Target: Glutamine amidotransferase type-2 domain-containing protein, a bacterial protein whose sequence here may be only one domain: MSDWIGHECGIAAVRLLKPLGYYVEKYGTPMYAVNKLSLLMEKQHNRGQDGAGAAAIKLDMPPGEPYIFRTRSADKNPIMQVRNRMVKSFSDARGKHPEKYQDAEWVKHNVLFAGELLLGHLRY
Binder, the starting design and first parent: DDLSNAIFKVSATLKSGARIILGLDKDKKVSLRIIDKDGNEVNVDFAFMVDEDNLSIEELKKRLKELIKDLKEFLDGQ

Predicted starting complex, target first:
Amino acid sequence: MSDWIGHECGIAAVRLLKPLGYYVEKYGTPMYAVNKLSLLMEKQHNRGQDGAGAAAIKLDMPPGEPYIFRTRSADKNPIMQVRNRMVKSFSDARGKHPEKYQDAEWVKHNVLFAGELLLGHLRY
Amino acid sequence: DDLSNAIFKVSATLKSGARIILGLDKDKKVSLRIIDKDGNEVNVDFAFMVDEDNLSIEELKKRLKELIKDLKEFLDGQ
Repeated sequence: MSDWIGHECGIAAVRLLKPLGYYVEKYGTPMYAVNKLSLLMEKQHNRGQDGAGAAAIKLDMPPGEPYIFRTRSADKNPIMQVRNRMVKSFSDARGKHPEKYQDAEWVKHNVLFAGELLLGHLRY
Repeated sequence: DDLSNAIFKVSATLKSGARIILGLDKDKKVSLRIIDKDGNEVNVDFAFMVDEDNLSIEELKKRLKELIKDLKEFLDGQ
């Protein structure tokens, strides 16, 4: 069993204190946390040579609803691959449901990587 | 270090044996440290988005108690 938390790994974390709607209004995007997490992970790119993972945690979801969504890559450019998968969840939803995408609560419930706590893990 | 200036700390021990530590200082700055099972510090970049909402120290303590539980649940689920 590998210890995915050790001195040869890196952790990035973003905790939003406001609802996604606040960030849509202030910054023009529901992806603020994903963009911030991506920057934090890139600062540690030398630690992600063997792989990277990310997760979004949706806070205050009704009981029984899915609230943790994960992706990981052990391929070439794993940080970029993880970032691209997170971004794709937003762009796919925007393309398929452009009017609903304007509603930040709809985005939180329907876009996989829309959440208030985002985590990134980098392996060396 | 930010933890040396903390007025409030919470910690949790993960199934792996690692410890996560959240600290809050008097200037409302939040820090996150992770110590692996062997005592070595894991590299962490953390953004706690306060955004000038003027949360009180007591409200921040409450949110850190919730955050440590969320971090433990996620990190133990790996």

The structures and every effect on binding described here are computed, plausible guesses from a prediction model rather than laboratory measurements.

### Asn43 and Asp51

What happens if two residues flanking the binder's fourth strand change charge together, Asn43 to Asp and Asp51 to Arg? This mutant is a far poorer predicted binder, so the parent stays. In the parent, Asn43 pairs through its backbone with the target's Ile11, hydrogen-bonds to Gln44 and packs on Arg47, while Asp51 packs on Tyr22 and hydrogen-bonds to Tyr23. The model finds no placement of the mutant it trusts, so there are no new contacts to compare. Nor can the loss be assigned to either mutation.

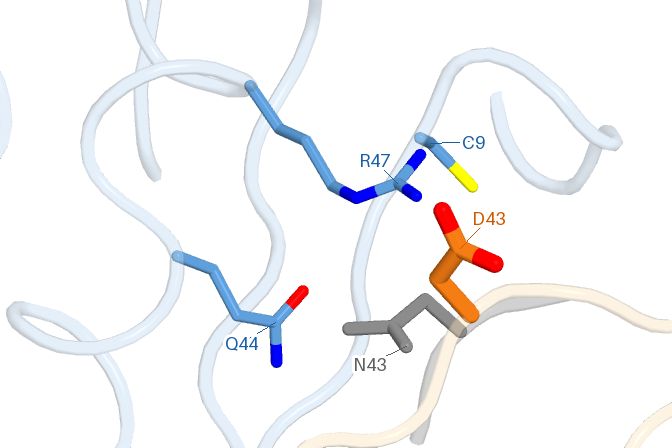
Asn43 to Asp, with the variant laid onto the earlier design's pose: old side chain gray, new one orange, and target residues Cys9, Gln44 and Arg47 blue. Throughout, dashed lines are the polar contacts of just the one model drawn; only those that persist from model to model count as bonds in the text.

### Asp36

Does one extra carbon matter in a loop, if the acid is kept? Take Asp36 to Glu. The mutant is a poorer predicted binder, and the parent is kept. Asp36 packs on the target's Gly6 and its side chain hydrogen-bonds to the backbone of His7. Glu36 still lies against Gly6 but loses that hydrogen bond. Elsewhere, the binder's Ala47 loses its contact with Val14. The longer side chain probably places its charge less well here.

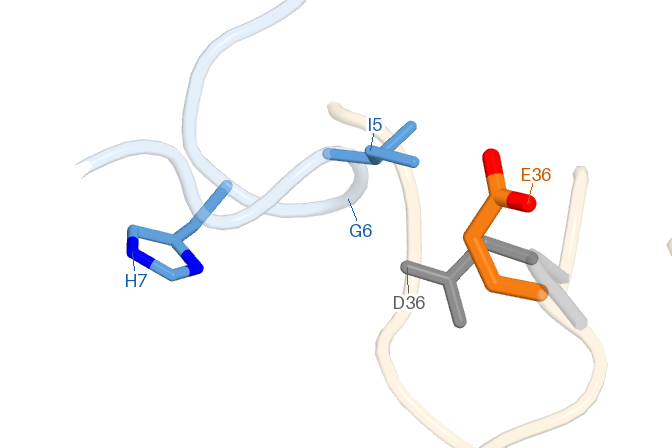
Asp36 to Glu, shown with target residues Ile5, Gly6 and His7.

### Arg63

On the binder's first helix, Arg63 reaches the target's Leu17. What if it becomes a purely hydrophobic residue, Arg63 to Ile? This mutation is expected to enhance affinity, and the mutant becomes the new parent. The arginine side chain hydrogen-bonds to the backbone of Leu17; Ile63 gives that up and packs on Leu17 instead. Nearby, Glu73 gains a contact with Ile68, while Phe74 loses Ile57 and Ile68. A likely reason is that a greasy side chain suits leucine better than a charged one.

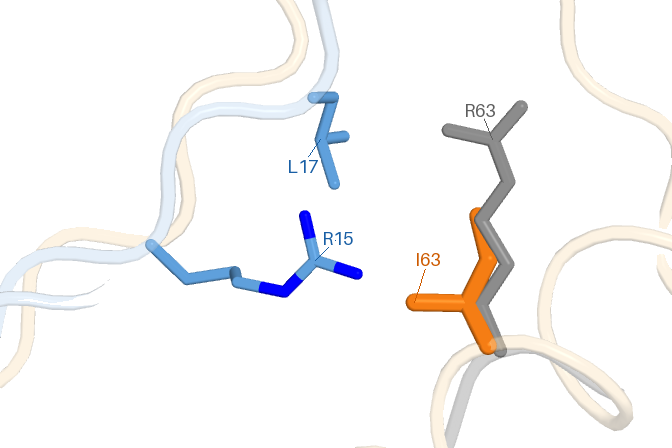
Arg63 to Ile, shown with target residues Arg15 and Leu17.

### Phe48 to Lys

Phe48 sits in the fourth strand, packed on the target's Arg15 and Leu17. Can a long, positively charged side chain take its place, Phe48 to Lys? The mutant is a far poorer predicted binder and is not carried forward. Lys48 keeps contact with Leu17 but not with Arg15. Asp51 gains a hydrogen bond to Tyr22, yet packing disappears between Asn40 and His7, Asn43 and Arg47, and Asp45 and Gln44. Losing a large hydrophobic ring probably costs more than the new contact returns.

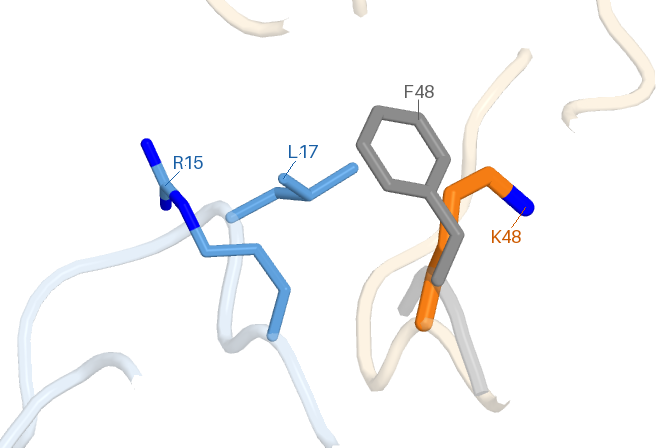
Phe48 to Lys, shown with target residues Arg15 and Leu17.

### Leu67 to Gln

Helix residue Leu67 packs on the target's Leu117, with Arg15 close by. Would a polar side chain do better there, Leu67 to Gln? It is expected to reduce affinity, so the parent holds. The contact list alone would suggest otherwise: Gln67 still packs on Leu117, and adds both packing on Arg15 and a hydrogen bond to it. One plausible reading is that setting a polar group against Leu117 costs more than the hydrogen bond repays.

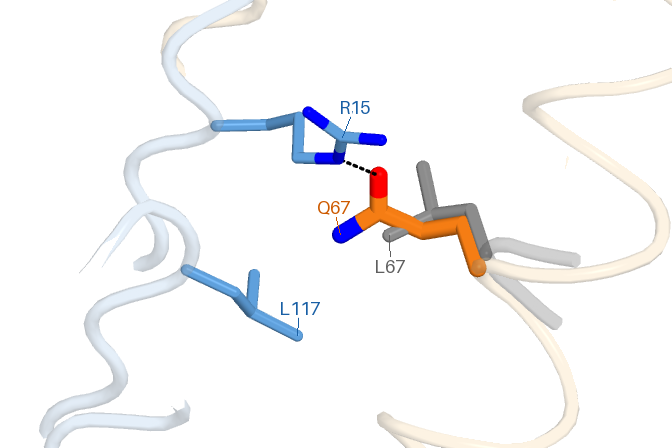
Leu67 to Gln, shown with target residues Arg15 and Leu117.

### Phe48 to Glu

If the target offers a positive Arg15 beside Phe48, might a negative side chain suit it, Phe48 to Glu? Again the mutant is a far poorer predicted binder, and the parent is unchanged. Glu48 touches Leu17 but forms no recorded contact with Arg15, so the hoped-for charge pairing does not appear. Asp45 also loses its hydrogen bond to Gln44, Ala47 its packing on Val14, and Asp53 its packing on Lys18. As with lysine, the missing hydrophobic bulk is the likeliest cause.

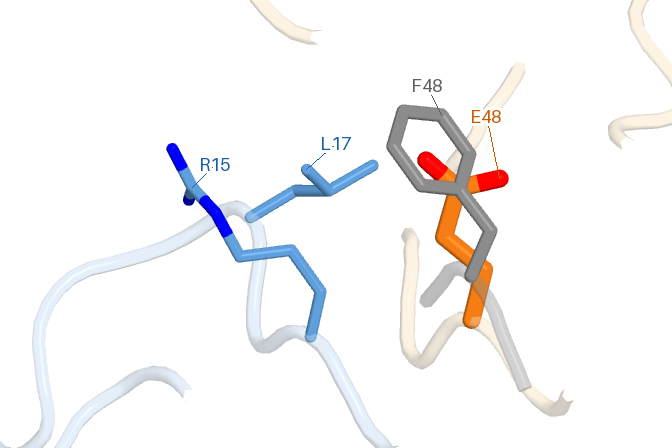
Phe48 to Glu, shown with target residues Arg15 and Leu17.

### Asn40 and Gln78

What do two loop positions contribute when both gain hydrophobic character, Asn40 to Leu and Gln78 to Tyr? Predicted binding is about the same, and the parent stays. Leu40 packs on the target's His7 just as Asn40 does. Gln78, at the binder's end, only grazes Arg70 and His121; Tyr78 packs on Gly53 and hydrogen-bonds to the backbone of Ala54. Asp36 gains packing on His7 and a hydrogen bond to it, and the backbone of Phe74 gains one to Arg70. Why these additions bring no benefit is not clear from the contacts.

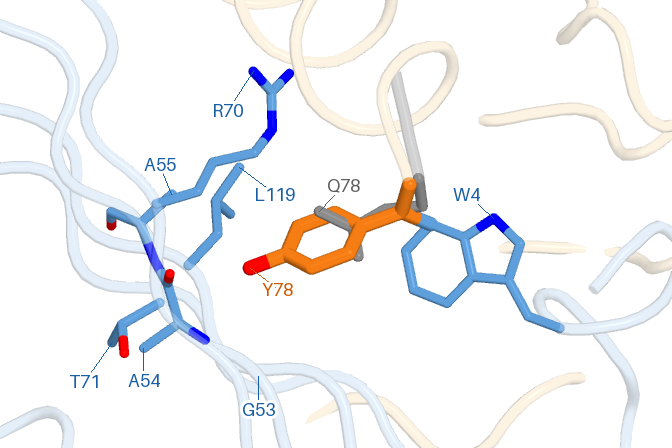
Gln78 to Tyr, shown with target residues Trp4, Gly53, Ala54, Ala55, Arg70, Thr71 and Leu119.

### Val50

Val50, near the end of the fourth strand, packs on the target's Leu17. How much is that contact worth if the side chain is trimmed, Val50 to Ala? Very little, it seems: the mutant is predicted to bind about as well as the parent, which is retained. Ala50 hardly reaches Leu17. Since Ile63 also packs on that leucine, the valine's share may simply be small.

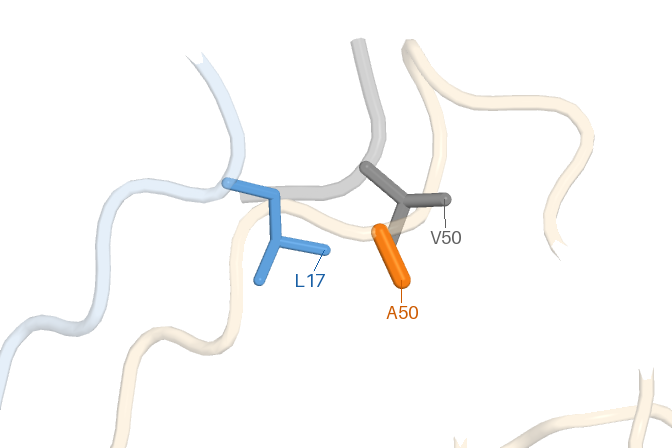
Val50 to Ala, shown with target residue Leu17.

### Met49

Can a charged residue replace a long hydrophobic one next door, Met49 to Glu? The predicted affinity barely moves, and the parent remains. Glu49 keeps the backbone pairing with the target's Arg15 and the packing on Arg15, Leu16 and Tyr32, then adds a hydrogen bond to Tyr32. Meanwhile the binder's Asp53 loses its packing and salt bridge with Lys18. Gain and loss may roughly cancel.

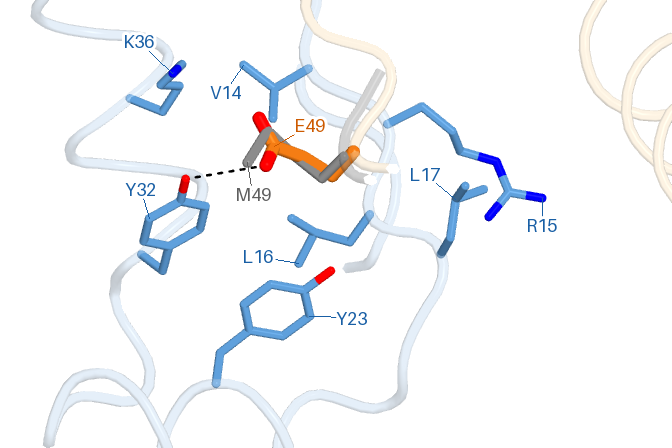
Met49 to Glu, shown with target residues Val14, Arg15, Leu16, Leu17, Tyr23, Tyr32 and Lys36.

### Ala47

Ala47 is a small residue in the middle of the fourth strand. Is there room for more, Ala47 to Ile? The mutant is neither better nor worse to any clear degree, so the parent is kept. Ile47 preserves the backbone pairing with the target's Ala13 and Arg15 and the packing on Val14 and Lys36, and also reaches Leu40. Phe74 gains Gly120 and His121, whereas Glu73 loses Ile68. The extra bulk is tolerated, but the added contacts bring no predicted advantage.

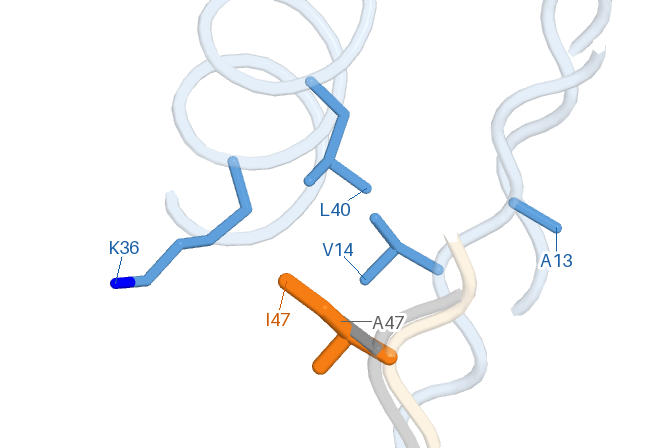
Ala47 to Ile, shown with target residues Ala13, Val14, Lys36 and Leu40.

### Ile63 and Leu71

Two helix residues face leucines on the target: Ile63 packs on Leu17, Leu71 on Leu119. What follows from Ile63 to Met together with Leu71 to Arg? The mutant is a far poorer predicted binder, and the parent stands. The model offers no trustworthy placement, so the new contacts cannot be read. A positive charge facing Leu119 is a reasonable suspect, but methionine changes at the same time and the two effects cannot be separated.

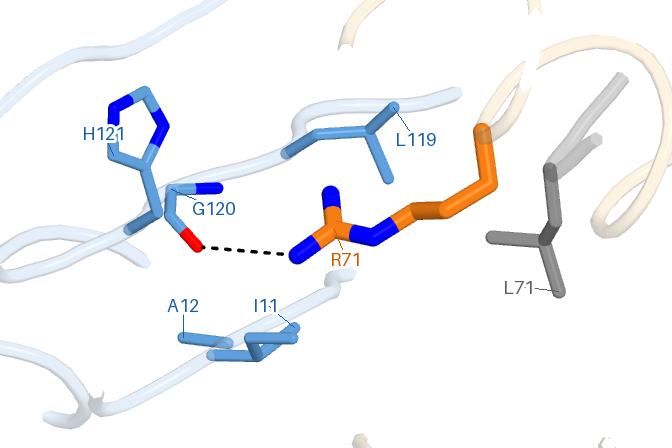
Leu71 to Arg, shown with target residues Ile11, Ala12, Leu119, Gly120 and His121.

### Asn40 and Phe48

Would an uncharged polar side chain serve at position 48, in a mutant that combines Asn40 to Gln with Phe48 to Gln? This pair is expected to reduce affinity greatly and is left behind. Gln40 still packs on the target's His7. Gln48 shows backbone pairing with Ala13 and Arg15 but no side-chain packing on Arg15 or Leu17. Met49 gains Leu17, while Asp45 loses its pairing with Ala13, its packing on Leu40 and its hydrogen bond to Gln44. Lost hydrophobic packing at 48 fits the result, though the pair does not isolate it.

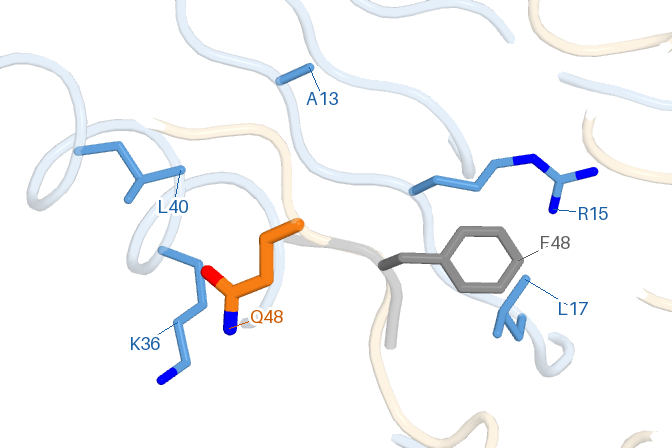
Phe48 to Gln, shown with target residues Ala13, Arg15, Leu17, Lys36 and Leu40.

### Leu67 to Phe

If glutamine is too polar beside Leu117, what about a larger hydrophobic residue, Leu67 to Phe? This mutant too is a poorer predicted binder, and the parent carries on. Phe67 packs on both Arg15 and Leu117, one more partner than leucine has, but Ala47 loses its contact with Val14. Perhaps the ring is too large for the space, so position 67 seems to depend on size as well as hydrophobicity.

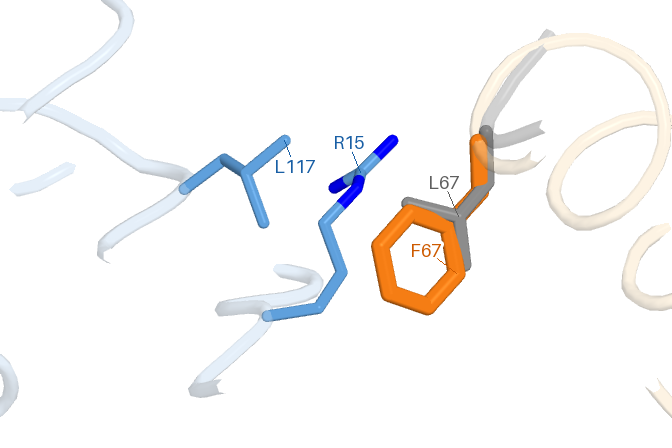
Leu67 to Phe, shown with target residues Arg15 and Leu117.

### Ile34

Ile34, in the third strand, packs on the target's Ile11. Can removing a single carbon, Ile34 to Val, change much? The mutant is a far better predicted binder and becomes the new parent. The whole binder shifts on the target. Val34 itself only brushes Ile5, but Leu14 now packs on Trp4, Leu32 on Ile11 and Asn43 on Glu8. In exchange, Asp36 loses its hydrogen bond to the backbone of His7, Asn40 its packing on His7, and Asn43 its backbone pairing with Ile11. The smaller side chain may permit the new arrangement, but the contacts do not show why it is so strongly favored.

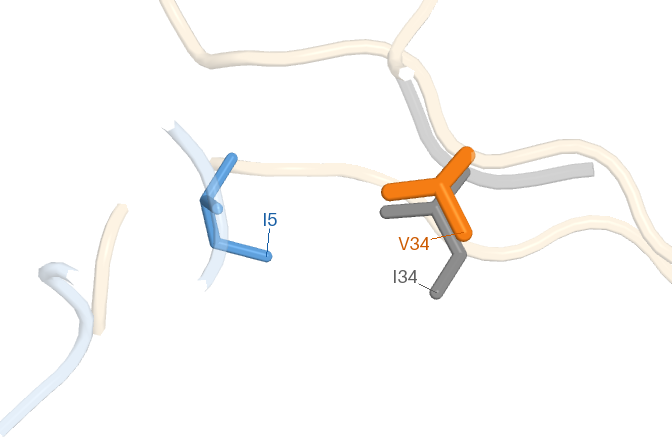
Ile34 to Val, with the old binder laid onto the new pose, shown with target residue Ile5.

### Ala47 and Met49

In the shifted parent, Ala47 pairs with the target's Ile11 and Ala13 and packs on Leu40; Met49 pairs with Ala13 and Arg15 and packs on Val14, Tyr32 and Lys36. What do Ala47 to Tyr and Met49 to Val do together? They make a far poorer predicted binder, and the parent is kept. Tyr47 pairs with Ala13 and Arg15, packs on Val14 and Lys36, and hydrogen-bonds to Tyr32. Val49 pairs with Arg15 and packs on Arg15, Leu16, Tyr23 and Tyr32. Asp36 regains the backbone of His7, but the contacts of Leu14 with Trp4, Leu32 with Ile11 and Asn43 with Glu8 vanish. The bulky tyrosine may not suit the newer arrangement, though either mutation could be responsible.

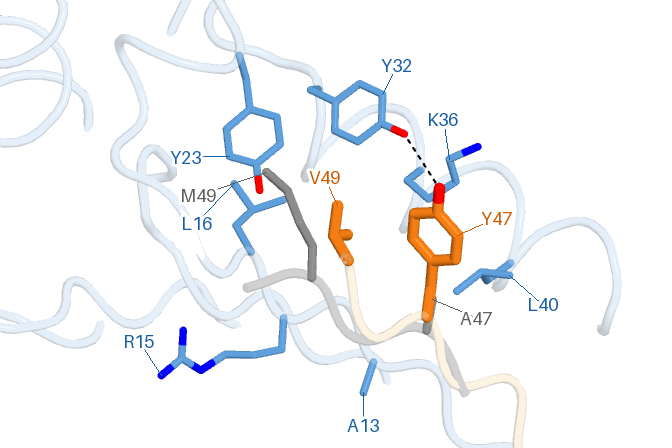
Met49 to Val and Ala47 to Tyr, with the old binder laid onto the new pose, shown with target residues Ala13, Arg15, Leu16, Tyr23, Tyr32, Lys36 and Leu40.

### Met49 and Asp70

What if one mutation falls in the strand and another in the helix, Met49 to Leu and Asp70 to Tyr? Together they are expected to enhance affinity, and this mutant becomes the parent. Leu49 keeps the backbone pairing and the packing on Val14 but gives up Tyr32 and Lys36. The binder's Asp70 packs on Ile57 and Leu117; Tyr70 adds Leu59 and Tyr67. Glu73 trades its salt bridge with the target's Arg70 for packing on Ile68 and Tyr67 and a hydrogen bond to Tyr67. An aromatic ring plausibly suits this largely hydrophobic patch, but the pair leaves the credit unassigned.

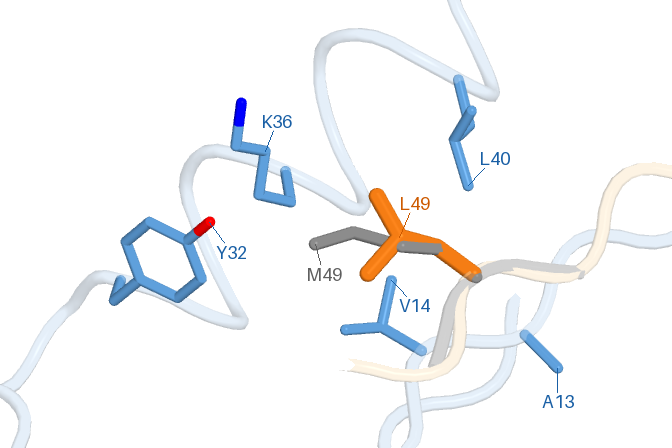
Met49 to Leu, shown with target residues Ala13, Val14, Tyr32, Lys36 and Leu40.

### Asp45

Can the fourth strand accept a residue that lacks a backbone N–H, Asp45 to Pro? Predicted binding is essentially unchanged, and the parent stays. Asp45 pairs with the target's Cys9 and Ile11, makes a backbone hydrogen bond to Gln44, packs on Gln44 and Tyr124, and hydrogen-bonds to Tyr124. Pro45 retains only the pairing with Ile11, and Asn43 loses its pairing with Cys9. Ala18 gains Ile5 and Val44 gains Gly10. Those small gains do not obviously explain how so many losses are absorbed.

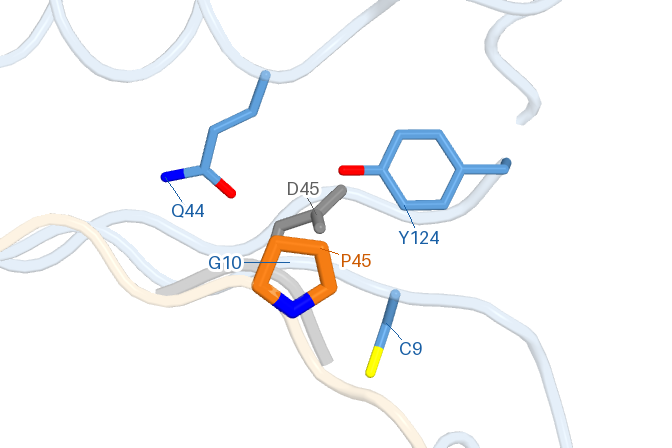
Asp45 to Pro, shown with target residues Cys9, Gly10, Gln44 and Tyr124.

### The overall best

The best design is the parent that Asp45 to Pro leaves in place. It carries Ile34 to Val, Met49 to Leu, Arg63 to Ile and Asp70 to Tyr, and is a far better predicted binder than the starting design.

Final design: DDLSNAIFKVSATLKSGARIILGLDKDKKVSLRVIDKDGNEVNVDFAFLVDEDNLSIEELKKILKELIKYLKEFLDGQ

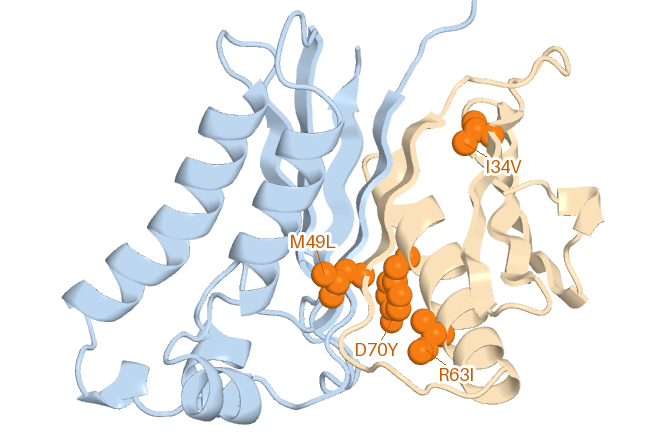
The whole final complex, with the target pale blue, the binder pale orange, and the side chains that differ from the start as orange spheres.

### What this target wants from a binder

The predictions favor a strand laid along the target's Cys9 to Arg15, with a helix covering its hydrophobic surface. In the final design, binder residues 43 to 51 supply most of the backbone pairing. Within that strand, position 48 calls for a large hydrophobic side chain: Lys and Glu each fail badly, and Gln fails in a pair. All three were tried before the binder shifted.

On the helix, the predictions favor Ile over Arg at 63, facing Leu17. Position 67 favors Leu over both polar Gln and bulkier Phe. Keeping Leu at 71, against Leu119, looks prudent, though Arg was tried there only alongside another mutation. Tyr at 70 looks promising beside Ile57, Leu59, Tyr67 and Leu117, with the same reservation. Phe74 covers Gly53 to Ala55 and Leu119 to His121, but was never varied.

Valine at 34 is strongly favored over isoleucine, even though it touches little itself, so small changes can matter through how the whole binder sits. Other positions are more forgiving: 50 accepts Ala, 45 accepts Pro, and, before the shift, 49 accepted Glu and 47 accepted Ile. Tyr at 47 is best treated with caution, since it failed together with Val at 49.

Avoid polar or charged replacements where the binder meets leucines, and don't simply count contacts: Gln and Phe at 67 both gain some, yet both are predicted to bind less well.